Target, a Streptomyces bacteriocin (possibly one domain of it): MQRKIMMKAAAVLIGAGAVLGSSPAMAKTMDSYATGAHAWSYGSNTSVGLSDTIADGDSVYVNYFRTSSVSDMKTLHNKSGNGTTVYSPAGAAVTKIQACLSLDFQSDSCDSWRS

Starting nanobody (VHH): DVQLQASGGGSVQAGGSLRLSCVASQNISGFTFMGWYRQVPGSQRERVALIVGSIIEYAGSVEGRFTISRDNAKNSIYLQMNNLKPEDSAVYYCRADFKGLYWGQGTQVTVSS

Here is the predicted structure of the unmutated complex.
């Protein structure tokens, strides 16, 4: 039994005479950066990793969505401190990620959403 | 601060090989992320490979042809690029996470058909 990594083909406008083919959906790697935080997708976008690179005791997190729950934002926290990495479970493909720094007395500092 | 120095780019015919090196200014055993990215003019940088602990991943376009590795004794991260294609032509960058987020300077790879 082989796990399929194919996504739906990218939308392609096909003109007269164009060669049709379903291109396999290629997993697009995602990286998101905030102060003290780097989130990345891996496992053909089935998982998210999150590095904490800040020394001052603040925690970091990554928000993300999966194809299985497009309106249900997931969050992975790293509270283990500077120089550590945490990982999400594997699951349905992650479609966008947003790294954040948690701040106690002001709005959190977050990247833009990356897809 | 960590300094990253990427080298090893150059021109090669299609089907050829190149080995990129990225030397860090300090011990890499504590790095929480290491990776190689590439960029063609007019496009965003794309990650082609990462190495984090025992996790090694490749972009689908390079899987089976590129190998990322590290040598902690030399504070170095490598990208072995085999069976190069014209579409691999790009500026290649190394990246590391350690008490900060760091990029190396780019090294140009040009593959002629």
């Amino acid at each position: 039994m082989q796990r399929k990594i194919m996504m739906k083909a990218a939308a392609v406008l096909i003109g007269a005479g164009a060669v049709l083919g379903s291109s396999p959906a290629m997993a697009k790697t995602m990286d998101s950066y905030a102060t003290g935080a780097h989130a990345w997708s891996y496992g053909s976008n089935t998982s998210v990793g999150l590095s904490d690179t800040i020394a001052d005791g603040d925690s970091v997190y990554v928000n993300y969505f999966r194809t299985s729950s497009v309106s249900d934002m997931k969050t992975l926290h790293n509270k283990s401190g500077n120089g550590t990495t945490v990982y999400s479970p594997a699951g349905a493909a992650v479609t966008k990620i947003q790294a954040c720094l948690s701040l106690d007395f002001q709005s959190d500092s977050c990247d833009s959403w990356r897809s | 601060d960590v300094q990253l120095q990427a080298s090893g780019g150059g021109s090669v015919q299609a089907g050829g090989s190149l080995r990129l090196s990225c030397v860090a200014s300090q011990n890499i055993s504590g790095f929480t992320f290491m990776g190689w990215y590439r960029q063609v003019p007019g496009s965003q940088r794309e990650r082609v490979a990462l190495i984090v602990g025992s996790i090694i991943e490749y972009a689908g376009s390079v899987e089976g042809r590129f190998t990322i590795s590290r040598d902690n004794a030399k504070n170095s991260i490598y990208l072995q690029m085999n069976n190069l294609k014209p579409e691999d032509s790009a500026v290649y960058y190394c990246r590391a996470d350690f008490k900060g987020l760091y990029w190396g300077q780019g090294t140009q790879v040009t593959v002629s058909s």

The site is a set of target strands carrying Asp31, Tyr33, His38, Trp40, Tyr42 and Tyr87, bordered by loops that include Gly43 and Thr53. The nanobody meets it with all three CDRs and framework residues Tyr37 and Arg47. Numbering is sequential along each chain, with no antibody scheme.

All structures and binding outcomes here come from computed models of the complex, not from measurements. Each mutant is built on and compared with the template, the best design so far.

## Mutant 1: F33L

F33L is predicted to be damaging. In CDR1, Phe33 lies against target His38 and Trp40, and with leucine the model finds no reliable binding pose. A flat ring probably fits these aromatic neighbours better than a smaller, branched side chain.

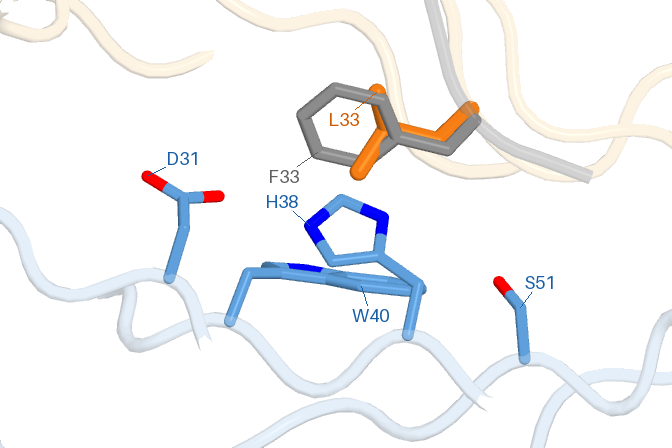
F33L overlaid on the template pose near target His38 and Trp40, with the old side chain gray, the new one orange and target residues blue. Only one of the repeated predictions is pictured each time, with dashes for its possible hydrogen bonds; the discussion ignores those that don't recur across predictions.

## Mutant 2: I55L and F98Y

I55L with F98Y comes out ahead in the prediction and becomes the template. In CDR2, Ile55 rests on target Tyr42 and Tyr87, whereas Leu55 only grazes Tyr87. In CDR3, Phe98 has no consistent contact, and Tyr98 just brushes target Thr53.

Elsewhere, binder Val52 gains target Thr85 and binder Trp103 gains target Tyr33, while binder Thr32 loses target Thr84. The benefit may lie in this resettling, but neither mutation can be credited alone.

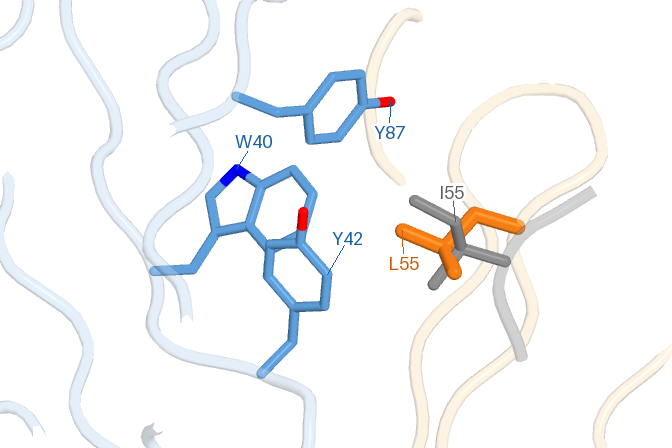
I55L beside target Trp40, Tyr42 and Tyr87.

## Mutant 3: L50A and G100Y

Together, L50A and G100Y fall behind in the prediction. Leu50 in CDR2 lightly touches target Trp40, and Gly100 in CDR3 forms a backbone-to-backbone hydrogen bond with target Thr53. The mutant has no dependable pose, which could reflect lost nonpolar surface at 50, added bulk at 100, or both.

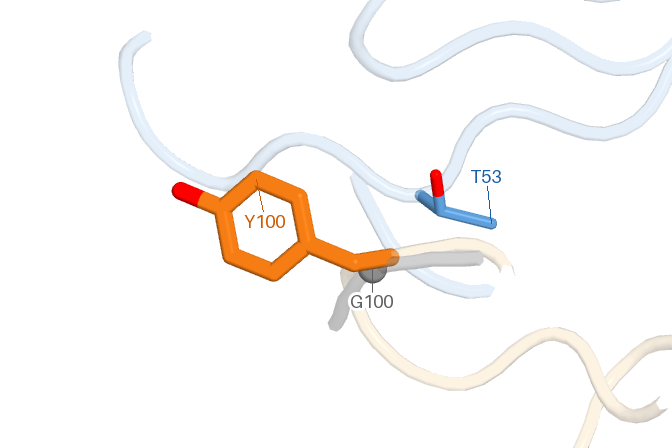
G100Y overlaid on the template pose near target Thr53.

## Mutant 4: E57D and R95G

E57D with R95G is predicted to be strongly advantageous, and both are carried forward. Like the longer glutamate, Asp57 in CDR2 contacts target Tyr42 and hydrogen-bonds to the backbone of target Gly43. Gly95 in CDR3 gives up arginine's hydrogen bond and packing with target Tyr33, while binder Leu55 now settles against target Tyr42 and Tyr87.

Shorter side chains may let the surfaces fit more closely, though the contacts do not reveal which mutation matters.

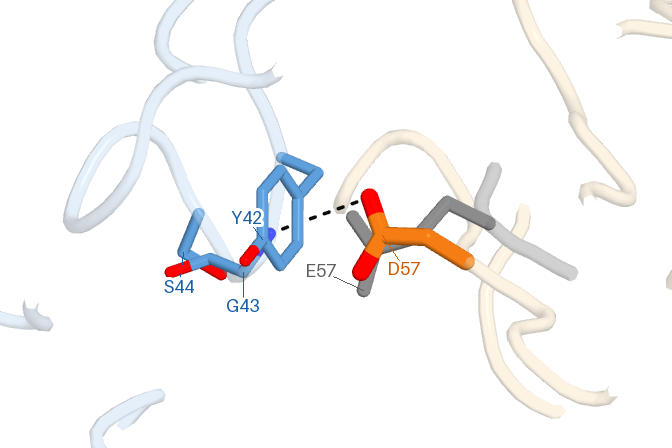
E57D beside target Tyr42, Gly43 and Ser44.

## Mutant 5: F33Y

The prediction puts F33Y far behind. Phenylalanine's packing against target His38 and Trp40 gives way to an uncertain pose, although only a hydroxyl is added. Since leucine also fares poorly, this spot seems to need a ring with no extra length or polarity.

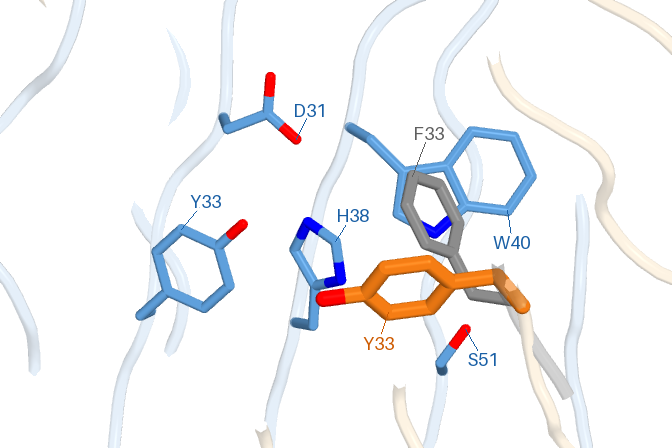
F33Y overlaid on the template pose among target Asp31, His38, Trp40 and Ser51.

## Mutant 6: F33W and D57E

Combining F33W with D57E is predicted to be very damaging. No convincing pose preserves Phe33's contacts with target His38 and Trp40, or Asp57's with target Tyr42 and Gly43. Glutamate makes the same contacts in earlier templates, so the bulky tryptophan is the likelier cause, though it is not tested alone.

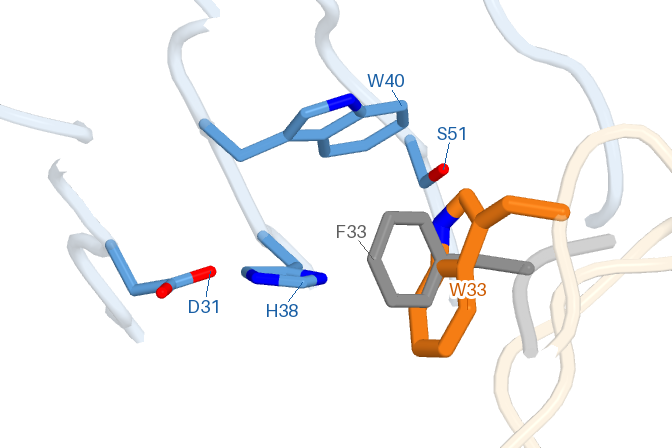
F33W among target Asp31, His38, Trp40 and Ser51.

## Mutant 7: L50I and D97T

L50I with D97T comes out well behind in the prediction. Ile50 still contacts target Trp40. In CDR3, Thr97 keeps aspartate's hydrogen bond to target His38 and its contact with target Thr53, but no longer packs against the histidine.

Binder Arg47 and Trp103 also lose packing with target Asp31 and Tyr33, respectively. The interface appears to loosen beyond the mutated positions, and either mutation could be responsible.

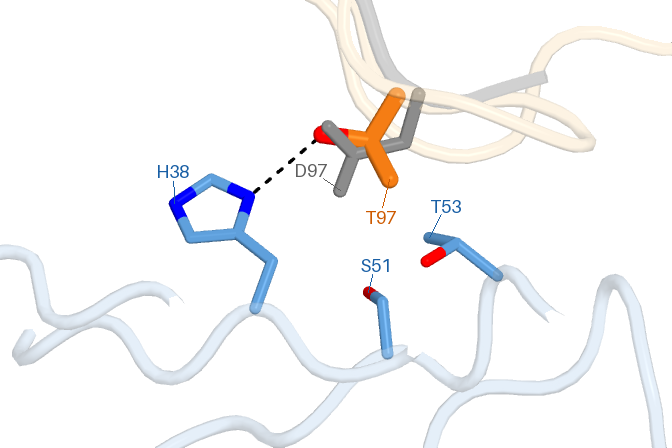
D97T beside target His38, Ser51 and Thr53.

## Mutant 8: L55Y and G100L

A large predicted setback follows from L55Y with G100L. In the template, Leu55 nestles among target Trp40, Tyr42 and Tyr87, and Gly100 bonds to the backbone of target Thr53. The mutant cannot be placed reliably, perhaps because one or both larger residues crowd the target.

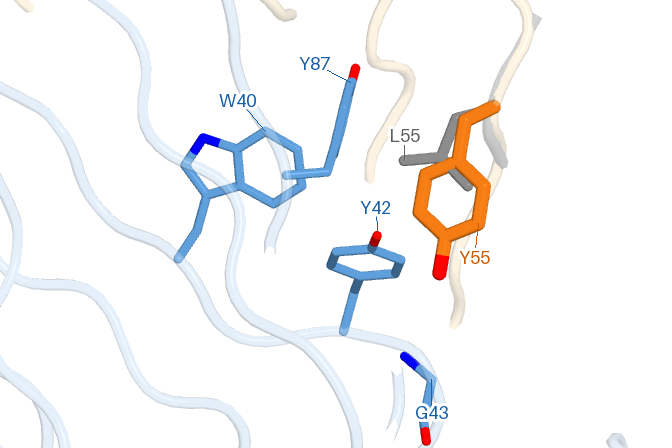
L55Y overlaid on the template pose among target Trp40, Tyr42 and Tyr87.

## Mutant 9: T32S and V52I

The pair T32S and V52I is predicted to be highly damaging. Thr32 in CDR1 touches target Gly83, and Val52 in CDR2 leans on target Trp40. Removing one methyl group and adding another leaves no trustworthy pose, suggesting a tight fit at one or both positions.

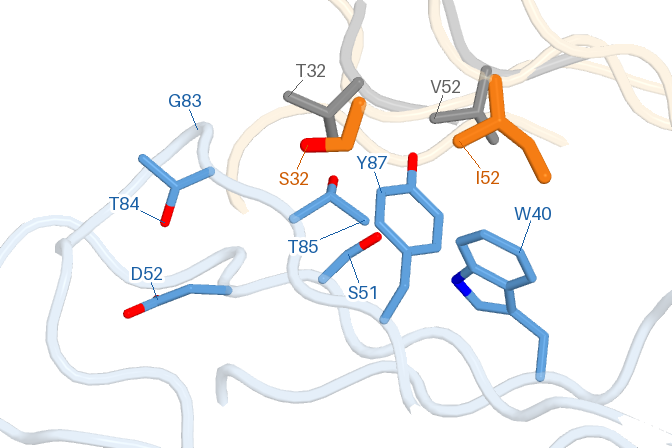
V52I and T32S overlaid on the template pose near target Trp40, Gly83 and Thr85.

## Mutant 10: T32N and L55F

T32N with L55F trails the template by a wide predicted margin. Thr32's contact with target Gly83 and Leu55's with the three target aromatics have no clear counterpart, as the pose is unresolved. Position 55 may lack room for a ring, but both aromatic substitutions come with a second mutation.

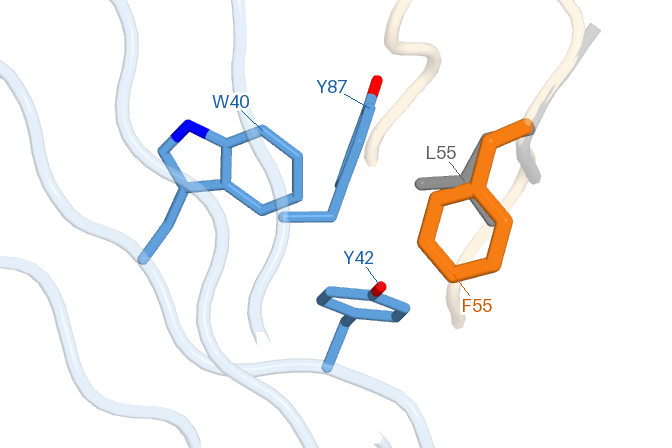
L55F overlaid on the template pose among target Trp40, Tyr42 and Tyr87.

## Mutant 11: L50I

On its own, L50I is predicted to be very damaging. Isoleucine still lies against target Trp40, but the pose shifts. Binder Asp97 gains a hydrogen bond and packing with target Ser51, binder Lys99 reaches target Asn82, and binder Thr32 leaves target Gly83.

Branching nearer the backbone may seat the nanobody less favorably despite the new contacts. This mutation could by itself account for mutant 7's result.

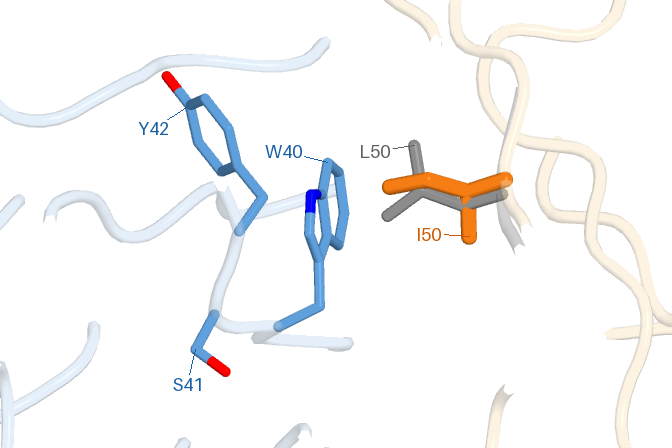
L50I beside target Trp40, Ser41 and Tyr42.

## Mutant 12: D97N and L101G

D97N plus L101G lands far behind in the prediction, without a credible pose. Asp97 hydrogen-bonds to target His38, and Leu101 in CDR3 covers target Tyr33 and Thr53. The mutant removes both a charge and a nonpolar side chain from this patch, and their effects cannot be separated.

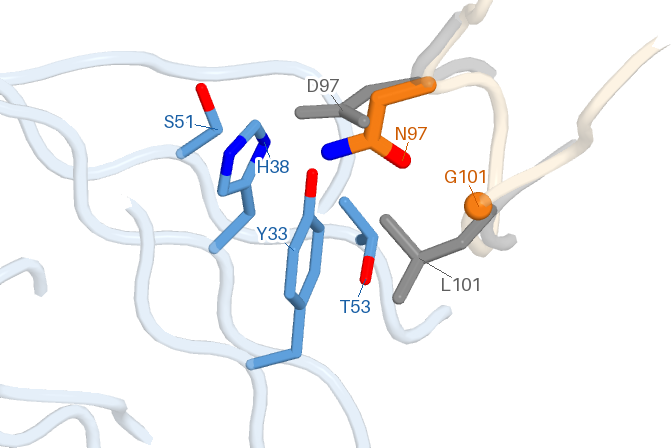
D97N and L101G overlaid on the template pose near target Tyr33, His38 and Thr53.

## Mutant 13: D57N

D57N is predicted to be severely damaging. Aspartate contacts target Tyr42 and the Gly43 backbone, while the similarly sized asparagine yields no settled pose. Glutamate also makes these contacts, so the carboxylate probably matters, perhaps as a stronger hydrogen-bond acceptor than an amide.

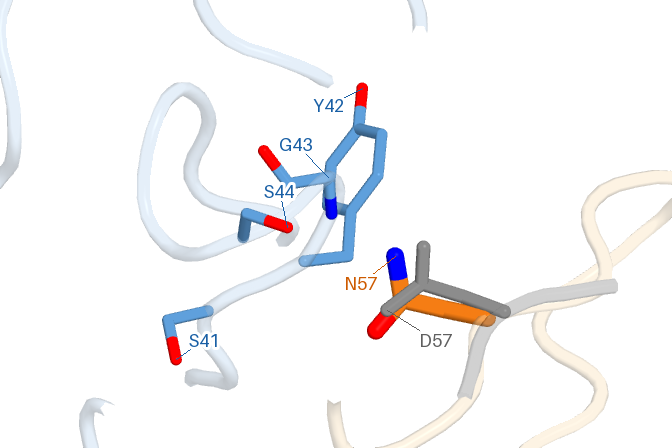
D57N overlaid on the template pose near target Tyr42 and Gly43.

## Mutant 14: G100F

G100F comes out far behind in the prediction. Glycine's backbone bond to target Thr53 is replaced by no well-defined pose, as in the double mutants with tyrosine or leucine here. The loop may need glycine's flexibility or its lack of a side chain to approach so closely.

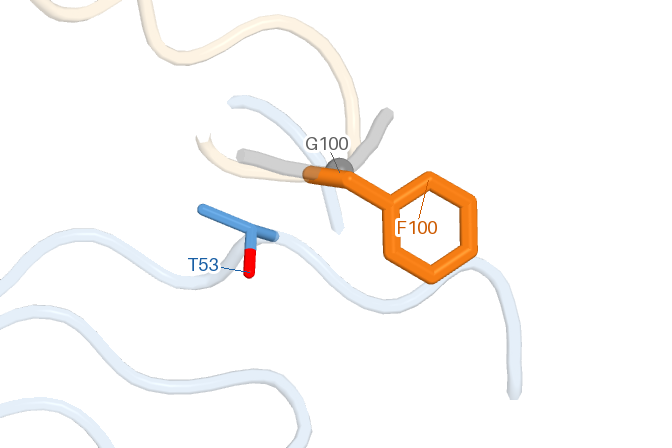
G100F overlaid on the template pose near target Thr53.

## Mutant 15: L101Y

L101Y is predicted to be advantageous and joins the template. Tyrosine keeps leucine's packing with target Tyr33 and Thr53 and extends it to His38. It also hydrogen-bonds to target Thr53 and to the backbone of target Ala34, Ala37 and His38.

A ring with a polar tip seems well suited to this recess of exposed backbone. The gain evidently outweighs binder Tyr37's lost hydrogen bond and packing with target Asp31.

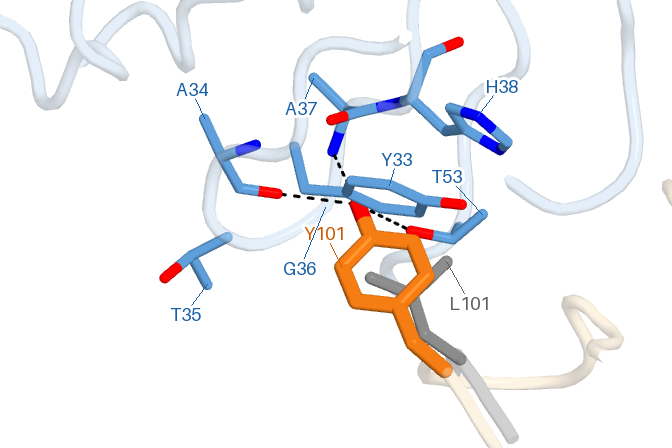
L101Y among target Tyr33, Ala34, Ala37, His38 and Thr53.

## Mutant 16: D57W and D97T

D57W with D97T is predicted to be heavily damaging, and the pose becomes indeterminate. Both carboxylates disappear, one bonded to the target Gly43 backbone and the other to target His38. The result fits a need for an acid at 57, but D97T's share is unknown.

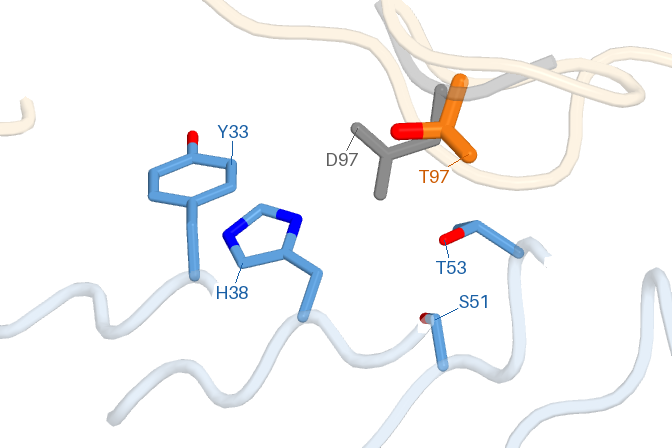
D97T near target Tyr33, His38, Ser51 and Thr53.

## Best design and target preferences

Mutant 15 is the best overall, carrying I55L, E57D, R95G, F98Y and L101Y. It comes out far ahead of the start in the prediction, with a confidently modelled interface.

Final sequence: DVQLQASGGGSVQAGGSLRLSCVASQNISGFTFMGWYRQVPGSQRERVALIVGSLIDYAGSVEGRFTISRDNAKNSIYLQMNNLKPEDSAVYYCGADYKGYYWGQGTQVTVSS

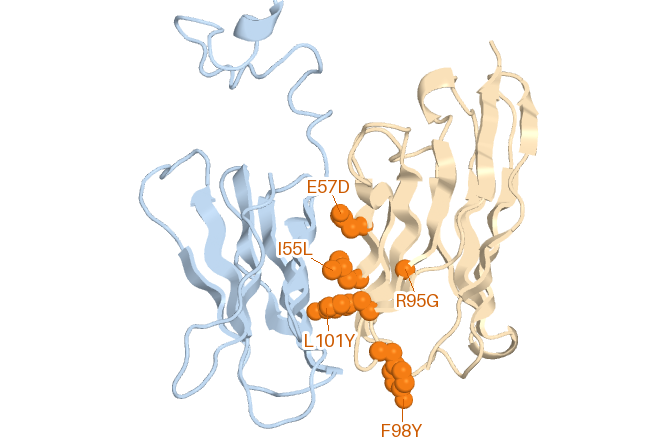
The final complex, with the target pale blue, the binder pale orange and side chains that differ from the start as orange spheres.

The predictions favor closely fitted nonpolar groups on the target's aromatic face: binder Phe33 against His38 and Trp40, and binder Leu50, Val52 and Leu55 around Trp40, with Leu55 also reaching Tyr42 and Tyr87. Around this core, they favor an acid at binder 57 for the target Gly43 backbone, glycine at 100 beside target Thr53, and tyrosine at 101 for packing and hydrogen bonds together.

Binder Asp97 bonds to target His38, and binder Arg47 forms a salt bridge with target Asp31, though neither is tested alone. Arginine at 95 appears dispensable.

The predictions argue against replacing Phe33, putting isoleucine at 50, neutralizing 57 or adding bulk at 100. Aromatics at 55 and changes to Thr32 or Val52 are also disfavored, but only on evidence from double mutants.